# Replacements in a minibinder modelled against HypA

The binder covers a surface of the bacterial hydrogenase maturation factor HypA formed by the N-terminus, the start of the first helix and the face of a second helix. Here an exposed phenylalanine lies among alanines and a leucine, bordered by glutamates.

Target sequence: MHETGIAAEILDIAEREAARRGAASIAAISIQVGDLSGVVAEALEFAFEALAAGTPAAGTRLNIQKIPVRARCPHCRSEVLPGHDLVLWCPDCGLPLDVIAGRELQVQSLELVEAQ

Starting minibinder, 80 residues: SGVKMWIEGGGYFFVRVDDPAALSEEKVRRAMRLLAKVPPKEEYYEDGYPVLRYSIYDVDDKLTFEEFVALYRIYREVRQ

A model of the two together, with the target as the first chain:
Amino acid sequence: MHETGIAAEILDIAEREAARRGAASIAAISIQVGDLSGVVAEALEFAFEALAAGTPAAGTRLNIQKIPVRARCPHCRSEVLPGHDLVLWCPDCGLPLDVIAGRELQVQSLELVEAQ
Amino acid sequence: SGVKMWIEGGGYFFVRVDDPAALSEEKVRRAMRLLAKVPPKEEYYEDGYPVLRYSIYDVDDKLTFEEFVALYRIYREVRQ
Repeated sequence: MHETGIAAEILDIAEREAARRGAASIAAISIQVGDLSGVVAEALEFAFEALAAGTPAAGTRLNIQKIPVRARCPHCRSEVLPGHDLVLWCPDCGLPLDVIAGRELQVQSLELVEAQ
Repeated sequence: SGVKMWIEGGGYFFVRVDDPAALSEEKVRRAMRLLAKVPPKEEYYEDGYPVLRYSIYDVDDKLTFEEFVALYRIYREVRQ
């Protein structure tokens, strides 16, 4: 999935919520992006800026919270940090790790500006 | 600045060349090499200067993630 498609979905969510609440504009959108989501944050920022122009979200600050990978070995039953290369195999027993965080791609919150 | 870059509604990205000498500047050359991979939606003149209009969807489709981010960084420097 391209970042433009993701940015379009975020914008659609934000515009629908702003319309539901009768807001004049959107000041900020906070999203959670896991390290395993495949989303490149800076690319998402570019796509969002381009798509938000000329909408109530124009000039909106896009706050991206990066969520690190957290994983657990099903045999050892302990949390294993996969490291910077995101190796998802237990170093002790060789079993695949269970991913318990790091796949997020979701809108966390919106900051809306009321109509005067 | 001898090159202008801006965004307008609907996901459109624009480049205007005010002074062809600016095309020898390394960051401008890099941006134009990246955009050479992207067919513009429109080419026209504004105040006698050539303008290229791109869809951000086409830019995303034709560029790698690294190239797309590189273009964004150049845009942020140039838009000042």

All structures and outcomes come from computational prediction, and none has been tested experimentally. Each design is made from, and compared with, the working design, meaning the best one up to that point.

## 1. L to I at position 34

Replacing L with I at position 34, in the binder's second helix, is expected to hurt. Neither side chain keeps a contact with the target, so the interface offers no explanation. Isoleucine branches close to the backbone and may suit this helix less well. The starting sequence remains the working design.

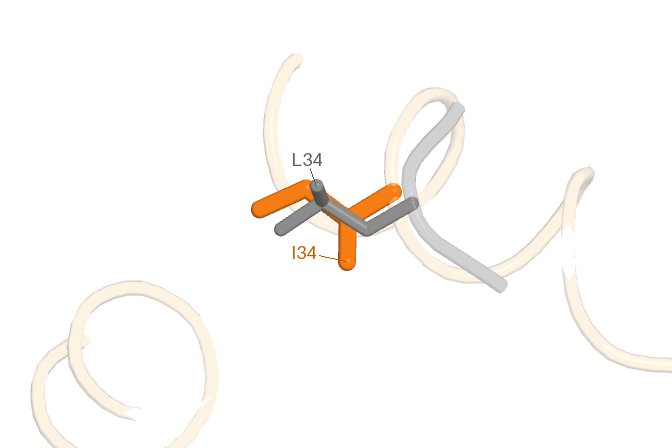
L to I at position 34, with the old side chain gray and the new one orange; target residues, blue in these close-ups, are too distant to appear. The close-ups each come from a single predicted structure, whose polar contacts are dashed; the text follows the consensus of the predictions, so the two can differ.

## 2. Y to H at position 72

The calculation strongly disfavors Y to H at position 72, in the binder's fourth helix. The tyrosine rests against target E42, E45 and F46 and hydrogen-bonds to E49. With histidine, the binder cannot be placed reliably. The smaller, more polar ring probably cannot cover the same surface while also reaching target E49. The tyrosine stays.

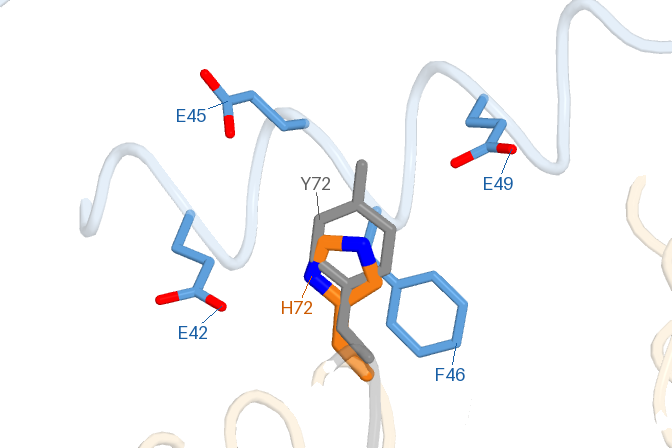
Y to H at position 72, with target E42, E45, F46 and E49.

## 3. R to D at position 76

With R to D at position 76, one turn further along that helix, the binder is predicted to bind much more weakly. The arginine forms a salt bridge with target E42, whereas the variant has no dependable docked arrangement. Aspartate would remove that attraction and bring negative charge to an already acidic surface, a likely source of repulsion. The replacement is dropped.

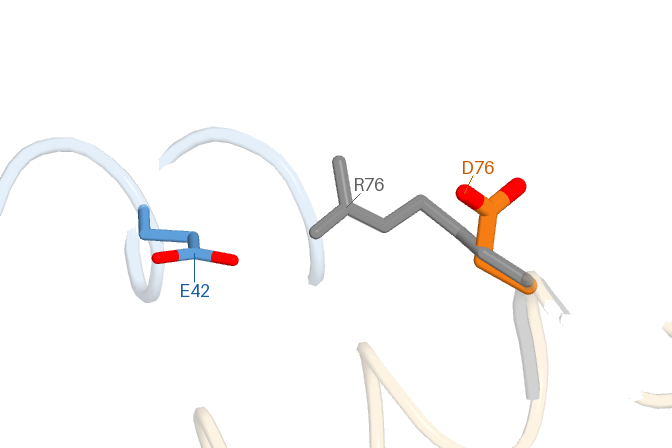
R to D at position 76, overlaid on the earlier pose, with target E42.

## 4. I to W at position 7

Changing I to W at position 7, in the binder's first strand, is expected to hurt badly. The isoleucine lies against target E49 and A50, and with tryptophan the prediction settles on no clear complex. The large, rigid indole may not fit this close to the target helix. The working design is unchanged.

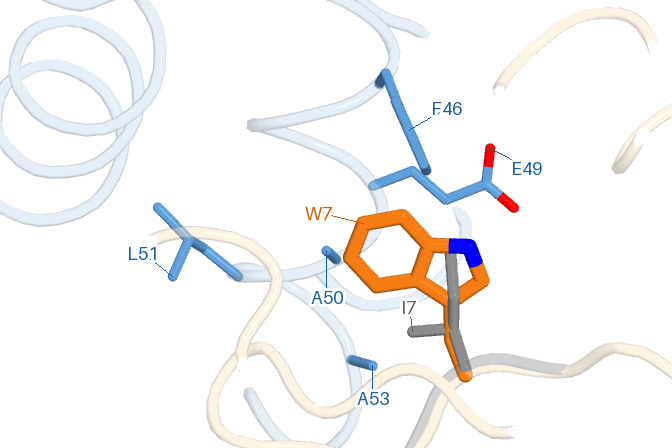
I to W at position 7, overlaid on the earlier pose, with target F46, E49, A50, L51 and A53.

## 5. K to I at position 27

K to I at position 27, in the binder's second helix, is favored by the calculation. Neither residue touches the target consistently, so the contacts do not account for the gain. An effect on the binder's own packing is possible. This variant becomes the working design.

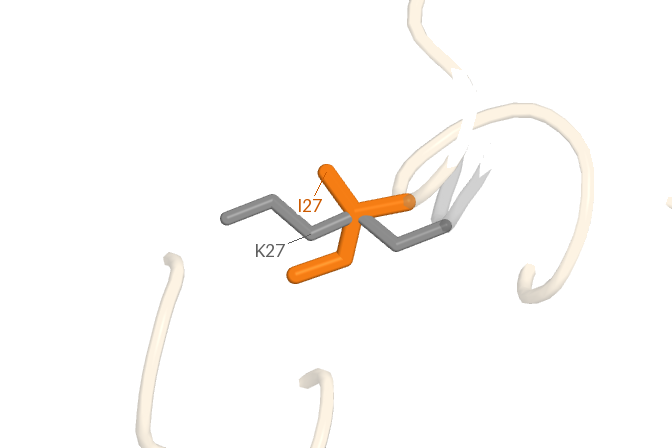
K to I at position 27, with no target residue near enough to draw.

## 6. Y to L at position 72

The replacement of Y by L at position 72 is strongly disfavored. The binder's tyrosine supplies both packing against target E42, E45 and F46 and a hydrogen bond to E49, and the leucine variant yields no trustworthy pose. Together with the histidine result, this suggests that neither a small polar ring nor a greasy chain can stand in for a long aromatic side chain tipped with a hydroxyl. Tyrosine is retained.

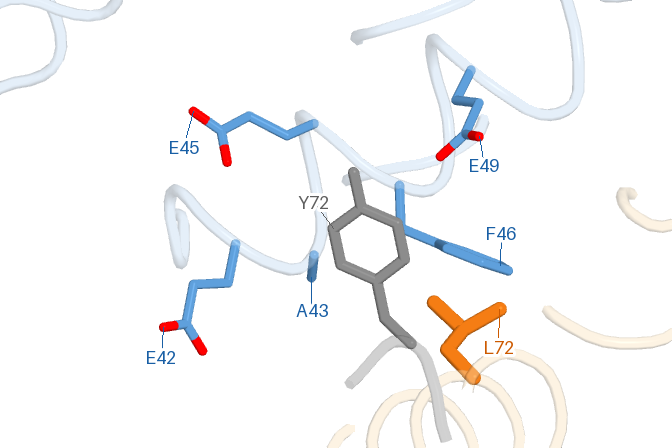
Y to L at position 72, with target E42, A43, E45, F46 and E49.

## 7. P to V at position 50 and D to E at position 60

A binder carrying P to V at position 50, in the fourth strand, and D to E at position 60, in the third helix, is predicted to bind more tightly. Binder position 50 makes no lasting target contact in either form, although valine generally suits strands better than proline.

At position 60, the aspartate touches target M1 and T4 and hydrogen-bonds to the side chain and backbone of T4. The longer glutamate keeps those bonds, trades packing on M1 for H2, and adds hydrogen bonds to H2 and the E3 backbone. Both acids sit near the like charge of target E3. Binder I56, meanwhile, loses touch with target T4.

The added bonds could explain the gain, but neither replacement is tested alone. Both are carried forward.

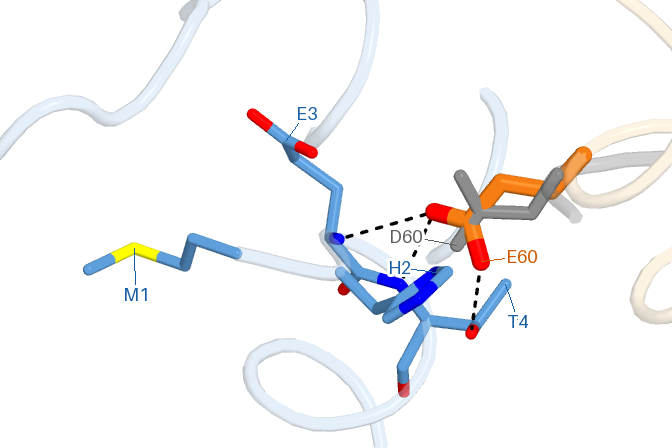
D to E at position 60, with target M1, H2, E3 and T4.

## 8. G to F at position 10 and V to R at position 69

Combining G to F at position 10, in a binder loop, with V to R at position 69, in the fourth helix, is expected to hurt greatly. The glycine only grazes target A53, while the valine sits against target E42 and A43. The variant's placement is uncertain. Phenylalanine might strain the loop, or arginine might be too bulky for the valine's place despite the nearby acid. The effects cannot be separated, and neither replacement is kept.

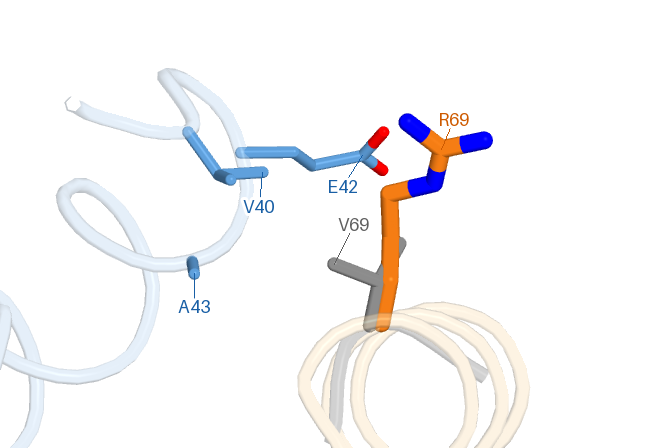
V to R at position 69, overlaid on the earlier pose, with target V40, E42 and A43.

## 9. I to M at position 7 and F to N at position 68

The pairing of I to M at position 7 with F to N at position 68 is heavily disfavored by the calculation. In the working design, I7 meets target E49 and A50, and F68, in the fourth helix, lies on target A43 and F46. No reliable complex emerges for the variant. Asparagine would put a small polar group against a nonpolar patch, but this design alone cannot assign the loss to either replacement. The pair is set aside.

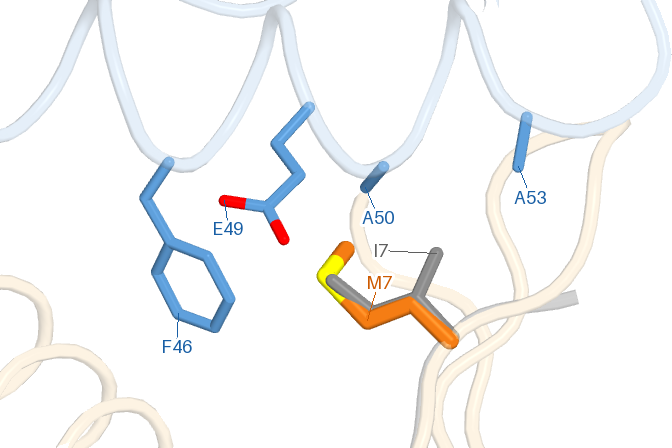
I to M at position 7, overlaid on the earlier pose, with target F46, E49, A50 and A53.

## 10. I to E at position 7

With I to E at position 7, predicted binding is far weaker. The pose shifts, and in place of the isoleucine's contacts with target E49 and A50, the glutamate forms a salt bridge with target R16 and lies against the like-charged D12. Binder F13, R73 and Y75 also lose, respectively, packing on target F46, packing on E42 and a hydrogen bond to E49. An acid is probably unwelcome beside target E49, and the new salt bridge does not appear to compensate. The variant is discarded.

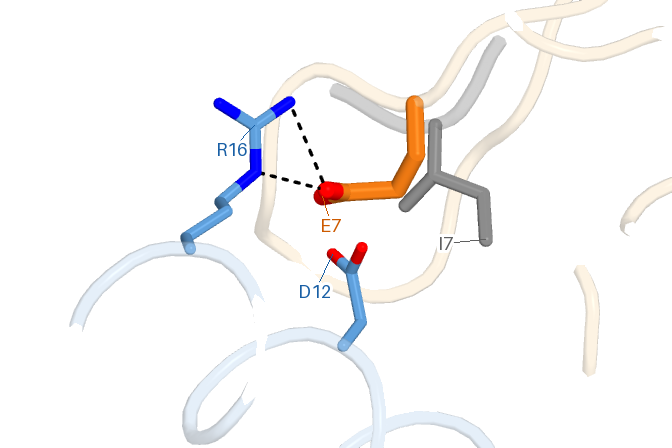
I to E at position 7, with the old binder overlaid on the new pose and target D12 and R16 drawn.

## 11. I to M at position 7

On its own, I to M at position 7 is expected to help. Methionine keeps the contacts with target E49 and A50 and also reaches F46. Elsewhere, binder G9 gains a backbone-to-backbone hydrogen bond with target A53, and binder I56 again touches target T4. A flexible, uncharged chain seems to fit where bulky tryptophan and charged glutamate do not. The result also points to asparagine 68 as the likely liability in design 9. M7 joins the working design.

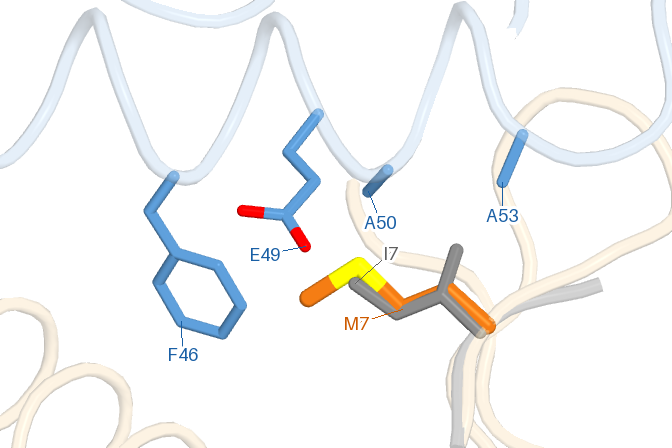
I to M at position 7, with target F46, E49, A50 and A53.

## 12. I to Q at position 56 and Y to M at position 72

Together, I to Q at position 56 and Y to M at position 72 are predicted to weaken binding sharply. Binder I56, in the third helix, nestles among target T4, F46, A50 and L51, while binder Y72 spans target E42, E45 and F46 and bonds to E49. The variant cannot be docked with confidence. Glutamine brings polarity to a largely nonpolar site, and methionine lacks tyrosine's ring and hydroxyl, so either could be responsible. Neither is adopted.

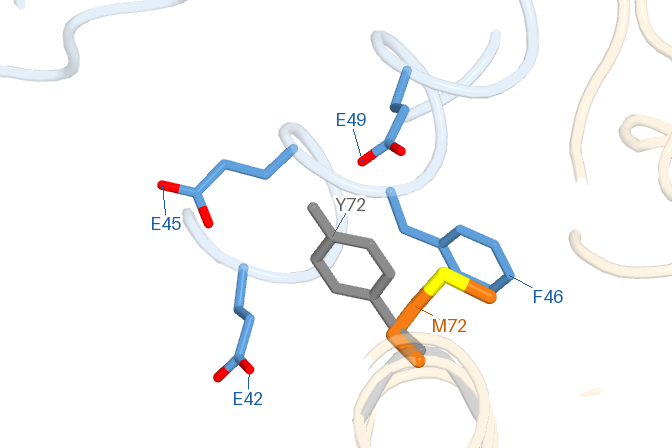
Y to M at position 72, overlaid on the earlier pose, with target E42, E45, F46 and E49.

## 13. E to W at position 8

The calculation disfavors E to W at position 8, in the binder's first strand. The glutamate merely brushes target A53 and G54. The tryptophan finds no steady partner, and the binder adopts a different pose. The slight original contacts do little to explain that move. Glutamate remains.

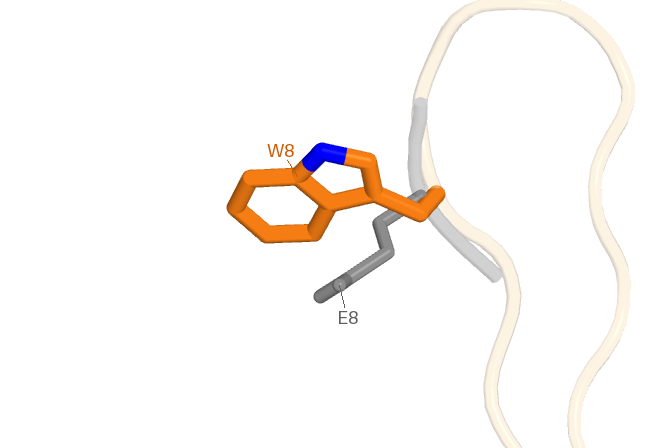
E to W at position 8, with the old binder overlaid on the new pose and no target residue near enough to draw.

## 14. L to E at position 63 and F to K at position 68

Introducing L to E at position 63, in a binder loop, along with F to K at position 68 is expected to hurt severely. The leucine has only a glancing contact with target M1, whereas the phenylalanine covers target A43 and F46. The resulting pose is unreliable. A charge on that nonpolar patch is the more plausible cause, in keeping with design 9, though it is not isolated here. Both replacements are dropped.

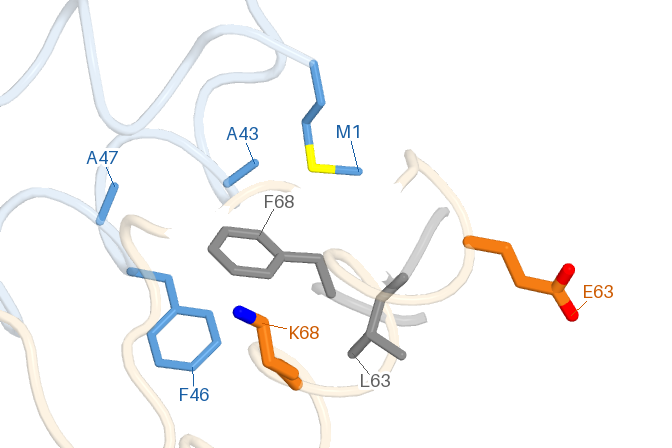
F to K at position 68 and L to E at position 63, overlaid on the earlier pose, with target M1, A43, F46 and A47.

## 15. E to I at position 60

E to I at position 60 gives a design predicted to bind much more weakly. The binder's glutamate touches target M1 and T4 and hydrogen-bonds to the T4 side chain and the backbone of E3 and T4. With isoleucine, no convincing pose is found. An acid is well suited to accept hydrogen bonds from the exposed backbone NH groups at the start of a helix, and this role apparently outweighs any repulsion from target E3. The glutamate stays.

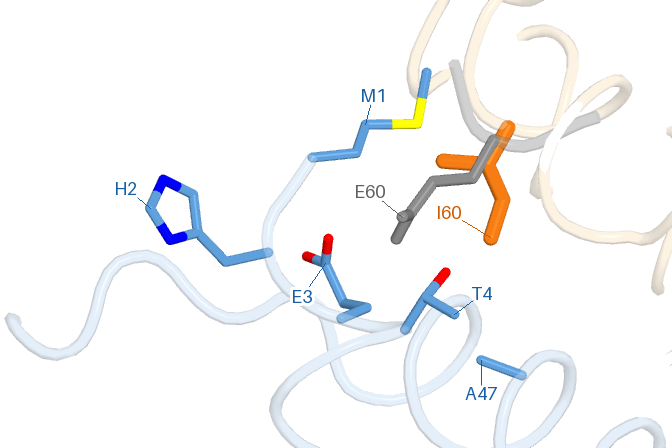
E to I at position 60, with target M1, H2, E3, T4 and A47.

## 16. I to Q at position 56

Taken alone, I to Q at position 56 is strongly disfavored. The isoleucine's packing against target T4, F46, A50 and L51 gives way to faint contacts with target G5 and A8 in a different pose. The site probably needs a nonpolar side chain. This replacement could by itself account for design 12, leaving the effect of methionine 72 unknown. Isoleucine is retained.

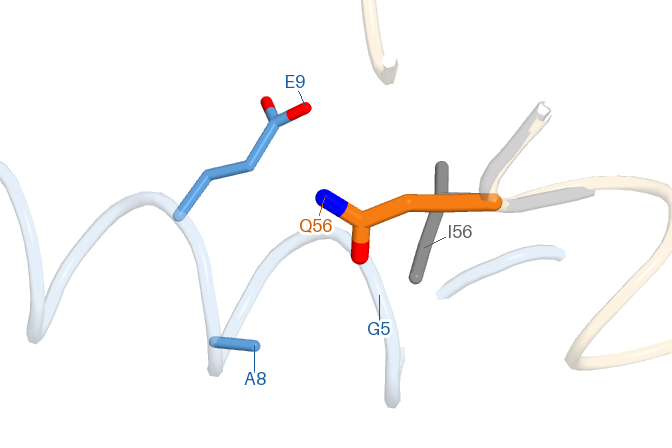
I to Q at position 56, with the old binder overlaid on the new pose and target G5, A8 and E9 drawn.

## 17. F to S at position 65

Changing F to S at position 65, in the binder's fourth helix, is expected to help. The phenylalanine rests on target E3 and V40, while serine only skims target M1 and V40. The reduced contact does not explain the gain, although a small polar residue may sit more comfortably at this acidic edge. The replacement is kept.

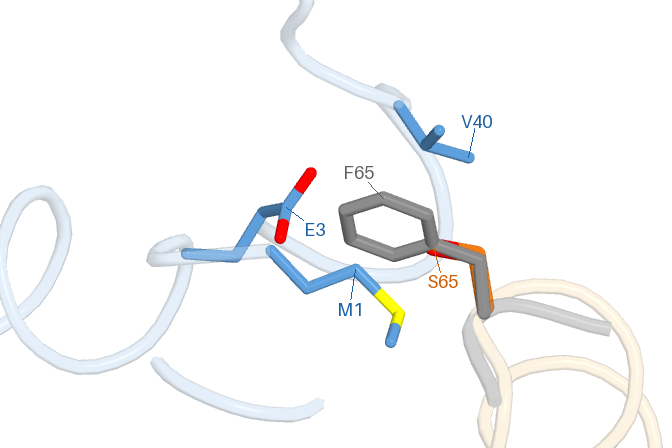
F to S at position 65, with target M1, E3 and V40.

## The best design and what the predictions favor

Design 17 is the best overall. It has a confidently modelled interface and is predicted to bind far more tightly than the starting binder. It carries I to M at position 7, K to I at 27, P to V at 50, D to E at 60 and F to S at 65.

Final sequence: SGVKMWMEGGGYFFVRVDDPAALSEEIVRRAMRLLAKVPPKEEYYEDGYVVLRYSIYDVEDKLTSEEFVALYRIYREVRQ

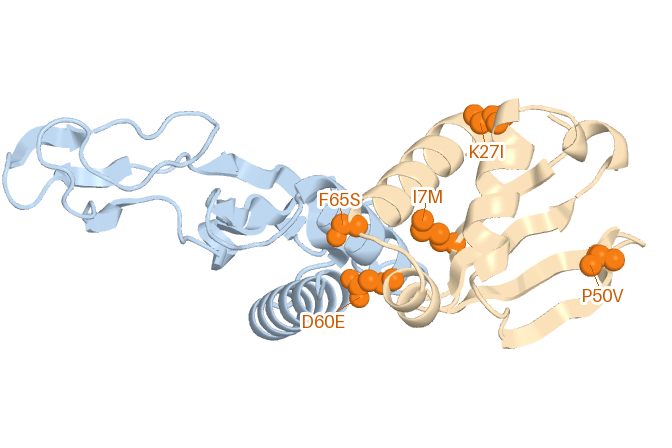
The final complex, with the target pale blue, the binder pale orange and side chains that differ from the start as orange spheres.

The predictions favor a nonpolar cluster around target F46, supplied by binder M7, F13, I56, F68 and L71. Binder Y57 and V69 extend the packing to target L51 and A43. Flexible methionine is preferred at position 7, beside a glycine-rich binder loop that hydrogen-bonds through its backbone to target A50 and A53.

Along the target's acidic border, they favor hydrogen-bond donors and positive charge. Binder Y72 and Y75 bond to target E49, while binder R73 and R79 pair with target E42 and E49, respectively. Binder position 60 is the exception, where an acid is favored to cap the target's first helix. At position 65, small serine is preferred to phenylalanine.

The calculations argue against tryptophan at binder positions 7 and 8, acids at 7 and 76, histidine or leucine at 72, isoleucine at 60 and glutamine at 56. Polar or charged residues at 68 also look unfavorable, though that inference rests on paired replacements.